The target is the probable chemoreceptor glutamine deamidase CheD, from Bacteria candidate phyla.

Target sequence: MRIGIGEIGALRNEGEILSSGIGSCVLVVLYDSNTKVGGAAHILLPDERYSKSDRNENRFPKPAIINLLKEMERLGAEKTKIFARLIGGSSMFETDNHEPIGNKNVSSCRQVLTELGVPITGEDTGGTWGRSVNFNIETGKIKVTTYRIGIKEL

Starting binder: DRLEYLLDKALEFESIAENLQRDPSFPFSEEIIEELFEIFKSAGVTFNPDKKTLKFEGDLSEEEKDLLEQIAYFGAQIIKKYEKQKAAQ

Co-folded model of the target and the binder:
Amino acid sequence: MRIGIGEIGALRNEGEILSSGIGSCVLVVLYDSNTKVGGAAHILLPDERYSKSDRNENRFPKPAIINLLKEMERLGAEKTKIFARLIGGSSMFETDNHEPIGNKNVSSCRQVLTELGVPITGEDTGGTWGRSVNFNIETGKIKVTTYRIGIKEL
Amino acid sequence: DRLEYLLDKALEFESIAENLQRDPSFPFSEEIIEELFEIFKSAGVTFNPDKKTLKFEGDLSEEEKDLLEQIAYFGAQIIKKYEKQKAAQ
């Protein structure tokens, strides 16, 4: 299963979730190791203040994480057993006098997960490079590939 | 409303970049690259995709700067794919 920007998805027992081209966006990975239910949400913007119109809400952390949790619970995950890992939020461009959007995306994901009572157990965030993710549902392991630094396991 | 315009452009460029990542032969208008540079020029932003720098000289909100940063990321991916296509001809 491949997850693009503004998409969510979940699997149970086996399979892989793939996401690539992660720059300033954040991939939120949720897992319940007891049920082997895992999912991901690919976040573009920190909240809905960027638009007044009806848009795909899964581009924002709060609605995307809520919808992902619902899908995981539908697959049998236990809410109190779900934990999170965050990947992405890089600063691809040097800017003057401006907090990078990647930082804002990571901060928003952290805040929403805290509000929802989902513990964060790992992060591979920040930096200046793109990332790709392979999340194995059976093992719960995340392989993070960077275009400059190589492969990291979370 | 500049914020809605920039969000629409960020989403448009995101879609093109994603399609090019999945299929390098995905059709897109070369005028998209011209439009990309015009967006930055019109906003008072110096955009350098080679050095990966943005200089915000215009009167922009933080939200507008955030969207221009996203546009720069997707736009740079489109430029890179376009340059690879031209080099292969």

Every structure and binding outcome here comes from prediction, and none has been measured.

## Step 1: E63R

Q: E63, in the binder's third helix, lies against target R49 and Y50 and forms a salt bridge with R49. What's the predicted binding outcome of E63R?

A: An improvement, so this design becomes the reference, the best so far. Arginine still touches both residues, although it puts like charges close together. Elsewhere, binder D1 gains a salt bridge to target K52, which binder E4 now also touches. Those additions may help, but the local contacts don't explain the gain.

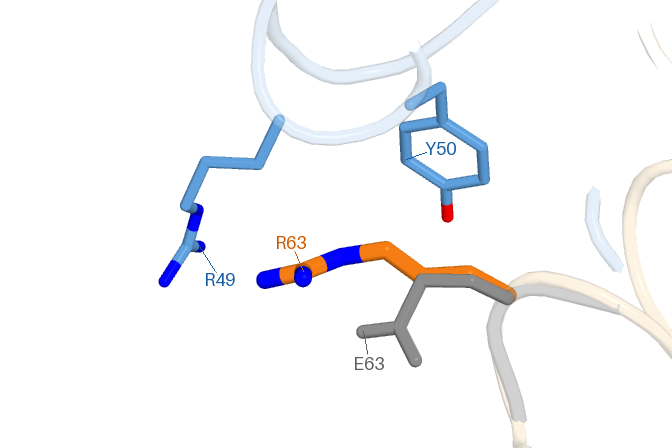
E63R beside target R49 and Y50, with the old side chain gray, the new one orange and target residues blue. In every panel, a dashed line is a polar contact in that particular model; the discussion ignores those that don't recur across predictions.

## Step 2: L11Q

Q: L11, in the binder's first helix, rests against target R59. What does L11Q do to the modelled interaction?

A: It loosens it. Glutamine hydrogen-bonds to R59, but binder E4 loses its links to target S53 and R55, and binder L7 leaves R55. An arginine has a hydrocarbon stem as well as a charged tip, and leucine may suit that stem better.

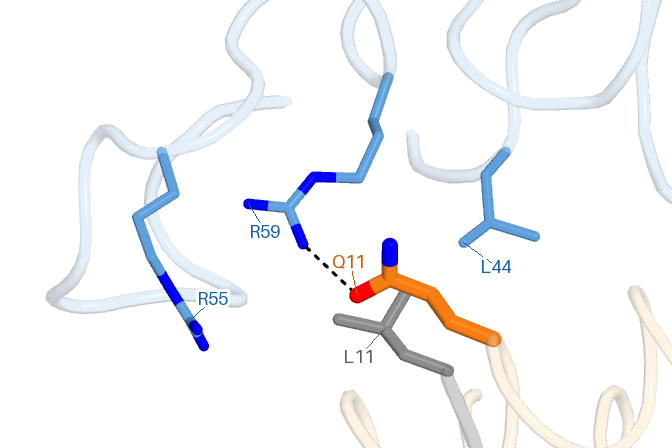
L11Q with target L44, R55 and R59.

## Step 3: L11A+T53V

Q: Binder L11 leans on target R59, while T53, in the binder's second strand, only grazes target F93 and E94. Does L11A+T53V cost us anything in predicted binding?

A: Yes, binding is lost relative to the reference. Alanine hardly reaches R59, valine stays as peripheral as threonine, and binder E4 loses its hold on target S51 and the S53 backbone. A need for nonpolar bulk at position 11 would fit this step and the last, though the two swaps aren't separated.

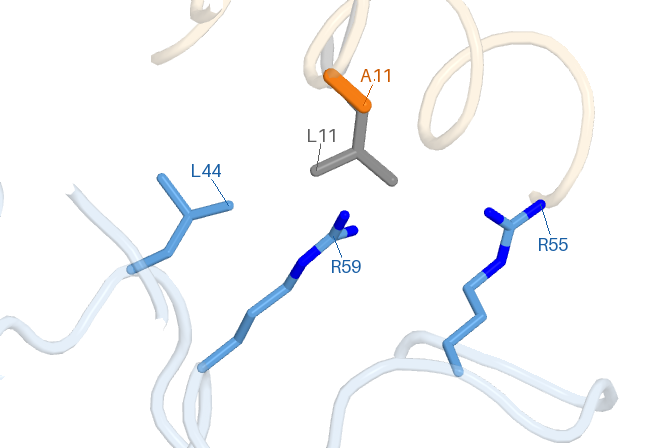
L11A with target L44, R55 and R59.

## Step 4: K52R+R63L

Q: Binder K52, in the second strand, touches target F93 and pairs backbone to backbone with E94. Binder R63 lies against target R49 and Y50. How does computed binding shift, if at all, with K52R+R63L?

A: It shifts downward. Both positions keep those contacts. The new R52 hydrogen-bonds to the backbone of target I149 but also approaches the positive R148, and binder E4 loses its bonds to target S53 and R55. Leucine removes one like-charge pairing while arginine creates another, and neither swap can be blamed alone.

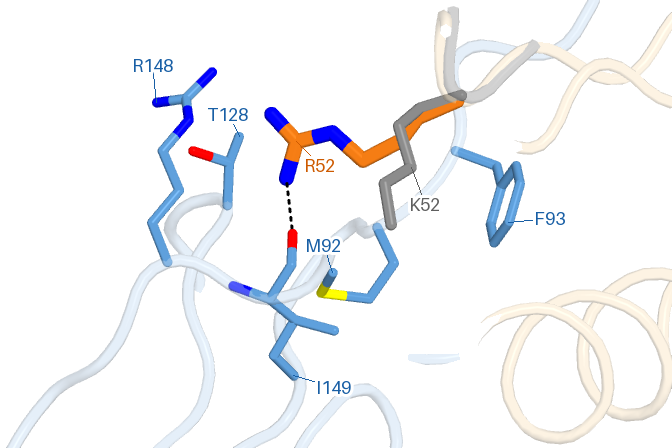
K52R with target M92, F93, R148 and I149.

## Step 5: E18R+L54D

Q: E18, in the binder's first helix, has no lasting target contact. L54, in its second strand, nestles against target F93 and T95 and shares a backbone hydrogen bond with E94. Does predicted binding survive E18R+L54D intact?

A: No, it weakens sharply. R18 finds no steady partner, and D54 only skims target E94 and T95, without the backbone bond. Binder F47 also leaves target F93, and binder F56 loses its backbone bond to target D96. A bond gained from binder Y73 to the target's G23 backbone doesn't compensate. Although L54D wasn't tried alone, a charge in this nonpolar patch plausibly unsettles the whole strand pairing.

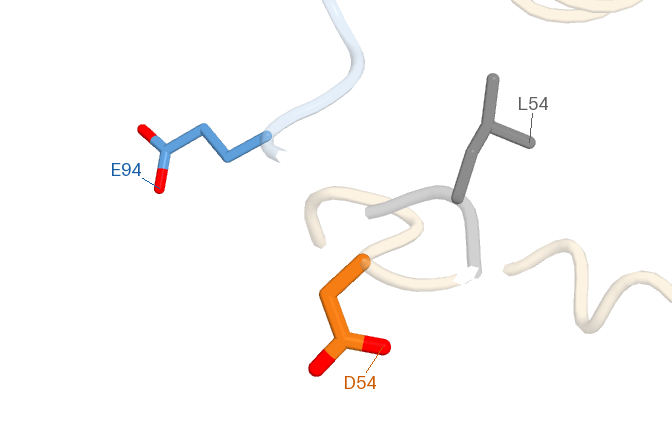
L54D near target E94, with the old binder laid onto the new pose.

## Step 6: L7K

Q: L7, in the binder's first helix, touches target S51 and R55. Tighter or looser binding expected after L7K?

A: Looser. Lysine stays against S51 and hydrogen-bonds to it, but the R55 contact goes, as do the salt bridges from binder E4 and D8 to R55. The added positive charge probably discourages that arginine from settling on the helix.

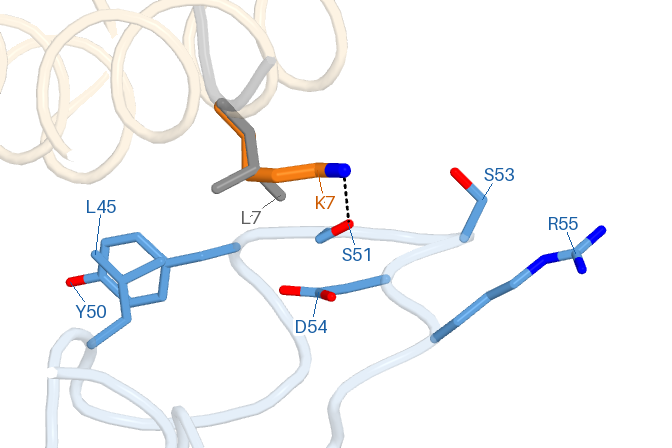
L7K with target L45, Y50, S51 and R55.

## Step 7: L3Y+Q70D

Q: Binder L3, early in the first helix, rests on target Y50. Binder Q70, in the third, hydrogen-bonds to target S24 and the L44 backbone and touches L44 and I101. What's the predicted outcome of L3Y+Q70D?

A: A large reduction. Tyrosine stays on Y50 and adds a bond to its backbone. Aspartate keeps S24 and I101 but loses L44, while binder D1 and E4 let go of target K52 and S51, respectively. Aspartate is shorter than glutamine and lacks its hydrogen-bond-donating amide, which may explain the loss, though L3Y could contribute.

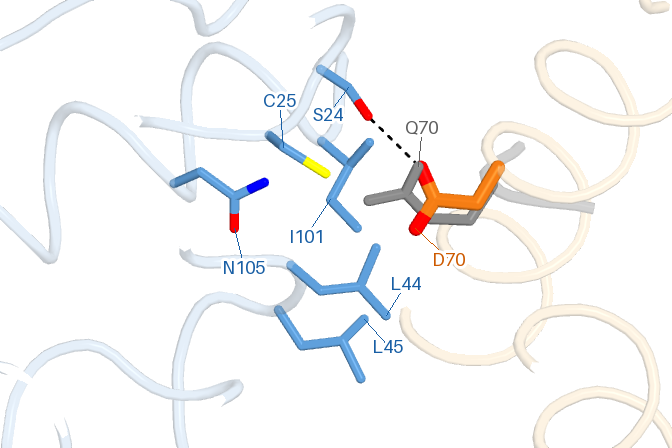
Q70D with target S24, L44, L45 and I101.

## Step 8: E69D

Q: E69, in the binder's third helix, hydrogen-bonds to target H98 and the I101 backbone and lies against P100 and I101. What does E69D do to the computed interaction?

A: It loosens it. Aspartate keeps only a touch on I101, and binder L7 also slips off target R55. The charge is unchanged, so reach is the likely issue: a side chain one carbon shorter misses both hydrogen bonds.

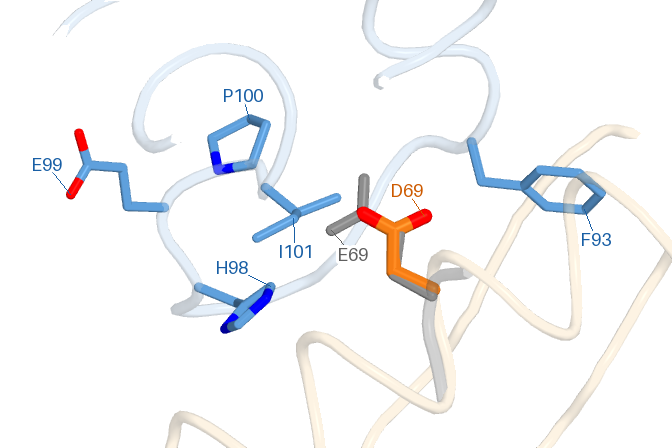
E69D with target H98, P100 and I101.

## Step 9: L7F+E14A

Q: In the binder's first helix, L7 touches target S51 and R55, and E14 touches target I5. Does L7F+E14A cost us anything in predicted binding?

A: No, it gains binding and becomes the reference, carrying E63R along. Phenylalanine trades R55 for target L45, Y50 and F60 while keeping S51. Alanine scarcely meets I5, but binder E18 now lies against I5 and bonds to its backbone. Binder E4 gives up target K52 and the S53 backbone. An aromatic ring filling a largely nonpolar patch is an appealing explanation, but E14A may share the credit.

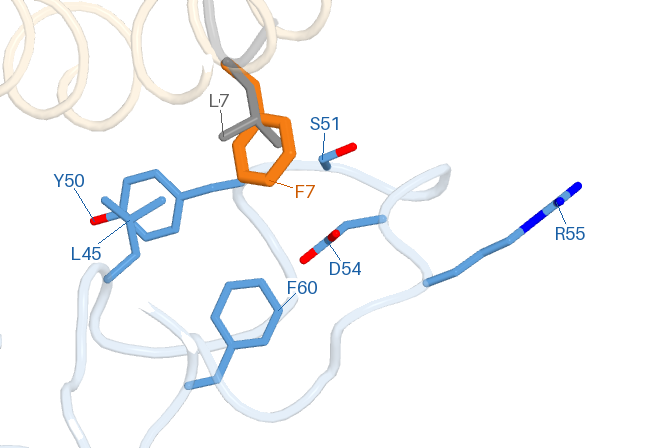
L7F with target L45, Y50, S51 and F60.

## Step 10: E4F+D66V

Q: Binder E4, in the first helix, hydrogen-bonds to target S51. Binder D66, in the third, bonds to target Y50 and H98, touches I101 and forms a salt bridge with K104. How does modelled binding shift, if at all, with E4F+D66V?

A: It shifts downward. Phenylalanine lies along target Y50, S51 and K52, and valine keeps aspartate's neighbours, but the hydrogen bonds and salt bridge vanish. Binder L3 also leaves Y50. Nonpolar contact seems a poor substitute for these polar links, though we can't divide the cost between the swaps.

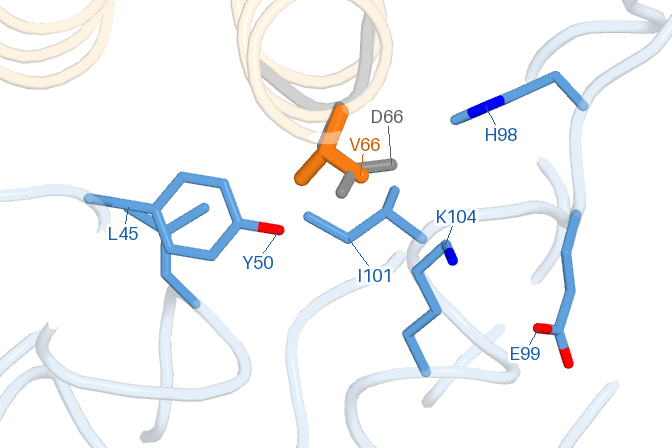
D66V with target Y50, H98, I101 and K104.

## Step 11: R63E

Q: In this reference, binder R63 lies against target R49 and Y50 and hydrogen-bonds to the R49 backbone. Does predicted binding survive R63E intact?

A: Yes, intact, and the reference keeps R63. Glutamate touches the same residues and exchanges the backbone bond for a salt bridge with R49. Arginine's advantage in step 1 therefore seems to depend on the rest of the binder, with no fixed charge preference here.

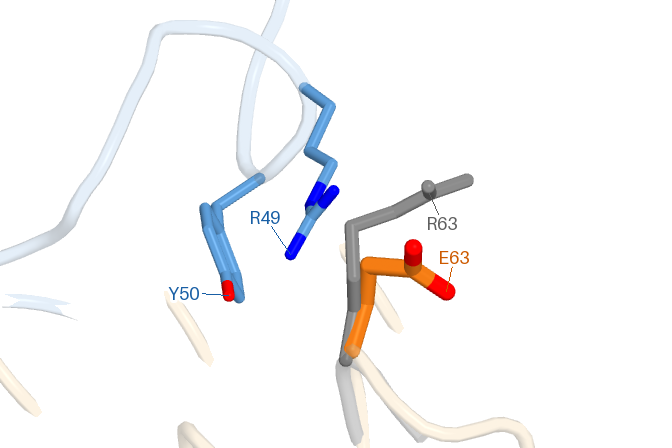
R63E with target R49 and Y50.

## Step 12: E4Q+A76L

Q: Binder E4 touches and hydrogen-bonds to target S51, and A76, in the binder's third helix, touches target F93. Tighter or looser binding expected after E4Q+A76L?

A: Neither, really, so the reference stands. Glutamine keeps the S51 bond and adds one to the target's K52 backbone. Leucine stays on F93 without finding new partners, and binder R63 loses its bond to the target's R49 backbone. Unless the swaps offset each other, position 4 can do without its charge.

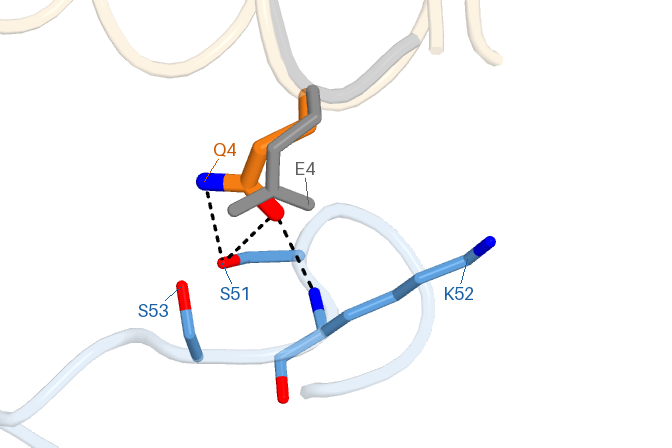
E4Q with target S51, K52 and S53.

## Step 13: E18Q

Q: Binder E18 now rests against target G4 and I5 and bonds to the I5 backbone. What's the predicted binding outcome of E18Q?

A: No meaningful shift, and E18 stays. Glutamine keeps G4 and the backbone bond, though it no longer nestles against I5, and binder Q21 gains a hydrogen bond to target Y147. Either side chain can accept a bond from a backbone NH, which may be why charge matters little.

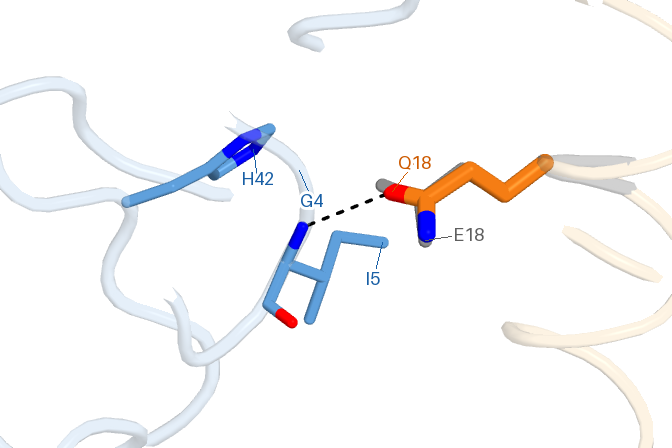
E18Q with target G4, I5 and H42.

## Step 14: K52Y+R63E

Q: Binder K52 touches target F93 and pairs with the E94 backbone, while binder R63 meets target R49 and Y50. What does K52Y+R63E do to the modelled interaction?

A: Nothing notable; it holds, and the reference is unchanged. Tyrosine keeps lysine's contacts and adds target M92, and E63 again forms its salt bridge with R49. Since R63E alone was neutral, K52Y appears neutral too, perhaps because the backbone pairing doesn't depend on this side chain.

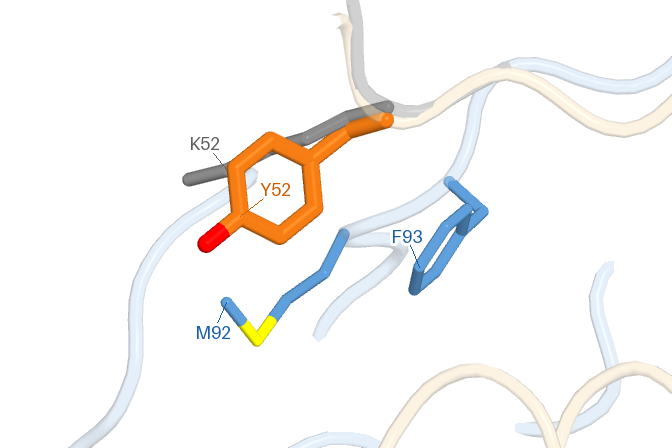
K52Y with target M92 and F93.

## Step 15: E62D

Q: E62, in the binder's third helix, hydrogen-bonds to target H98 and forms a salt bridge with K104. Does E62D cost us anything in computed binding?

A: No cost; binding holds, though the swap isn't kept. Aspartate only brushes both partners, and binder E69 loses its bond to H98 as well. These links look dispensable, possibly because binder D66 also serves H98 and K104.

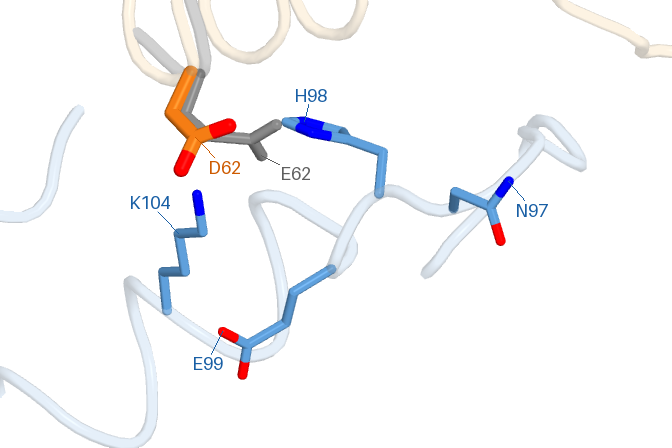
E62D with target H98 and K104.

## Step 16: L3W+E62A

Q: Binder L3 rests on target Y50, and binder E62 bonds to target H98 and K104. How does predicted binding shift, if at all, with L3W+E62A?

A: It shifts downward. Tryptophan leaves Y50 for target K52, and alanine is nearly out of reach of H98 and K104. E62D lost the same bonds harmlessly, which casts suspicion on the bulky tryptophan. But alanine also removes a negative charge, so the cause remains open.

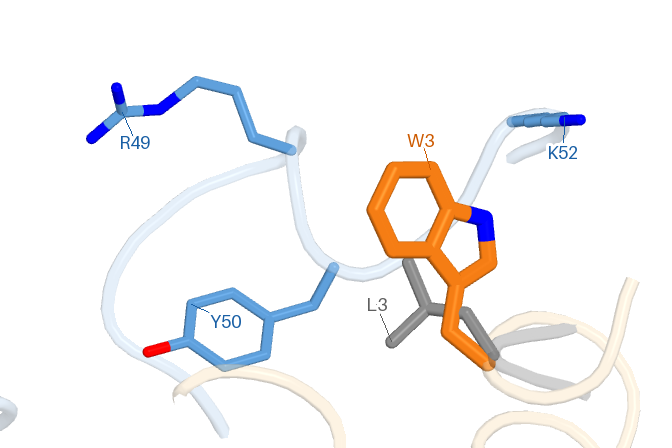
L3W with target R49, Y50 and K52.

## What the predictions favor

The best design is the reference from step 9, carrying L7F+E14A+E63R. It has a confidently modelled interface and is predicted to bind better than the start.

Final binder: DRLEYLFDKALEFASIAENLQRDPSFPFSEEIIEELFEIFKSAGVTFNPDKKTLKFEGDLSEREKDLLEQIAYFGAQIIKKYEKQKAAQ

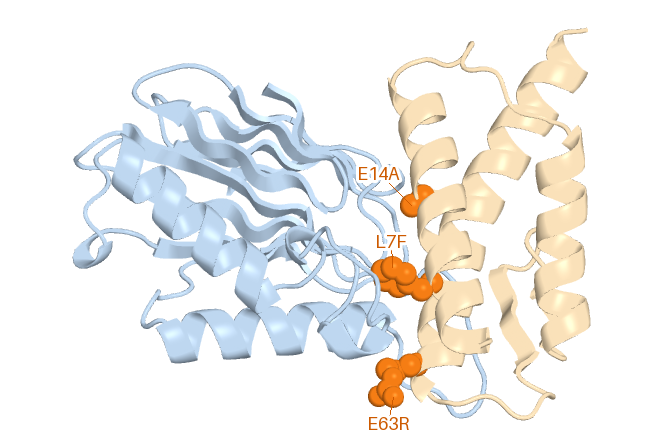
The final complex, with the target pale blue, the binder pale orange and the changed side chains as orange spheres.

On the binder's first helix, the predictions favor an aromatic ring at position 7 against target L45, Y50 and F60, so far seen only alongside alanine at 14. They favor leucine at 11 against target R59 and, less certainly, at 3 against target Y50. On the second strand, they favor a nonpolar residue at 54 beside target F93, with the backbone pairing to E94 preserved.

On the third helix, they favor polar side chains that reach their partners. E69 has the clearest support, bonding to target H98 and the I101 backbone. Paired swaps also point to Q70 for target S24 and L44, and D66 for target Y50, H98 and K104.

Binder positions 4 and 18 accept glutamate or glutamine, 52 lysine or tyrosine, 62 either acid, 63 either charge and 76 alanine or leucine. The changes to avoid are lysine at 7, a polar or tiny residue at 11, shortening at 69 and, probably, aspartate at 54 or 70. A new hydrogen bond alone is no reason to expect tighter binding to this target.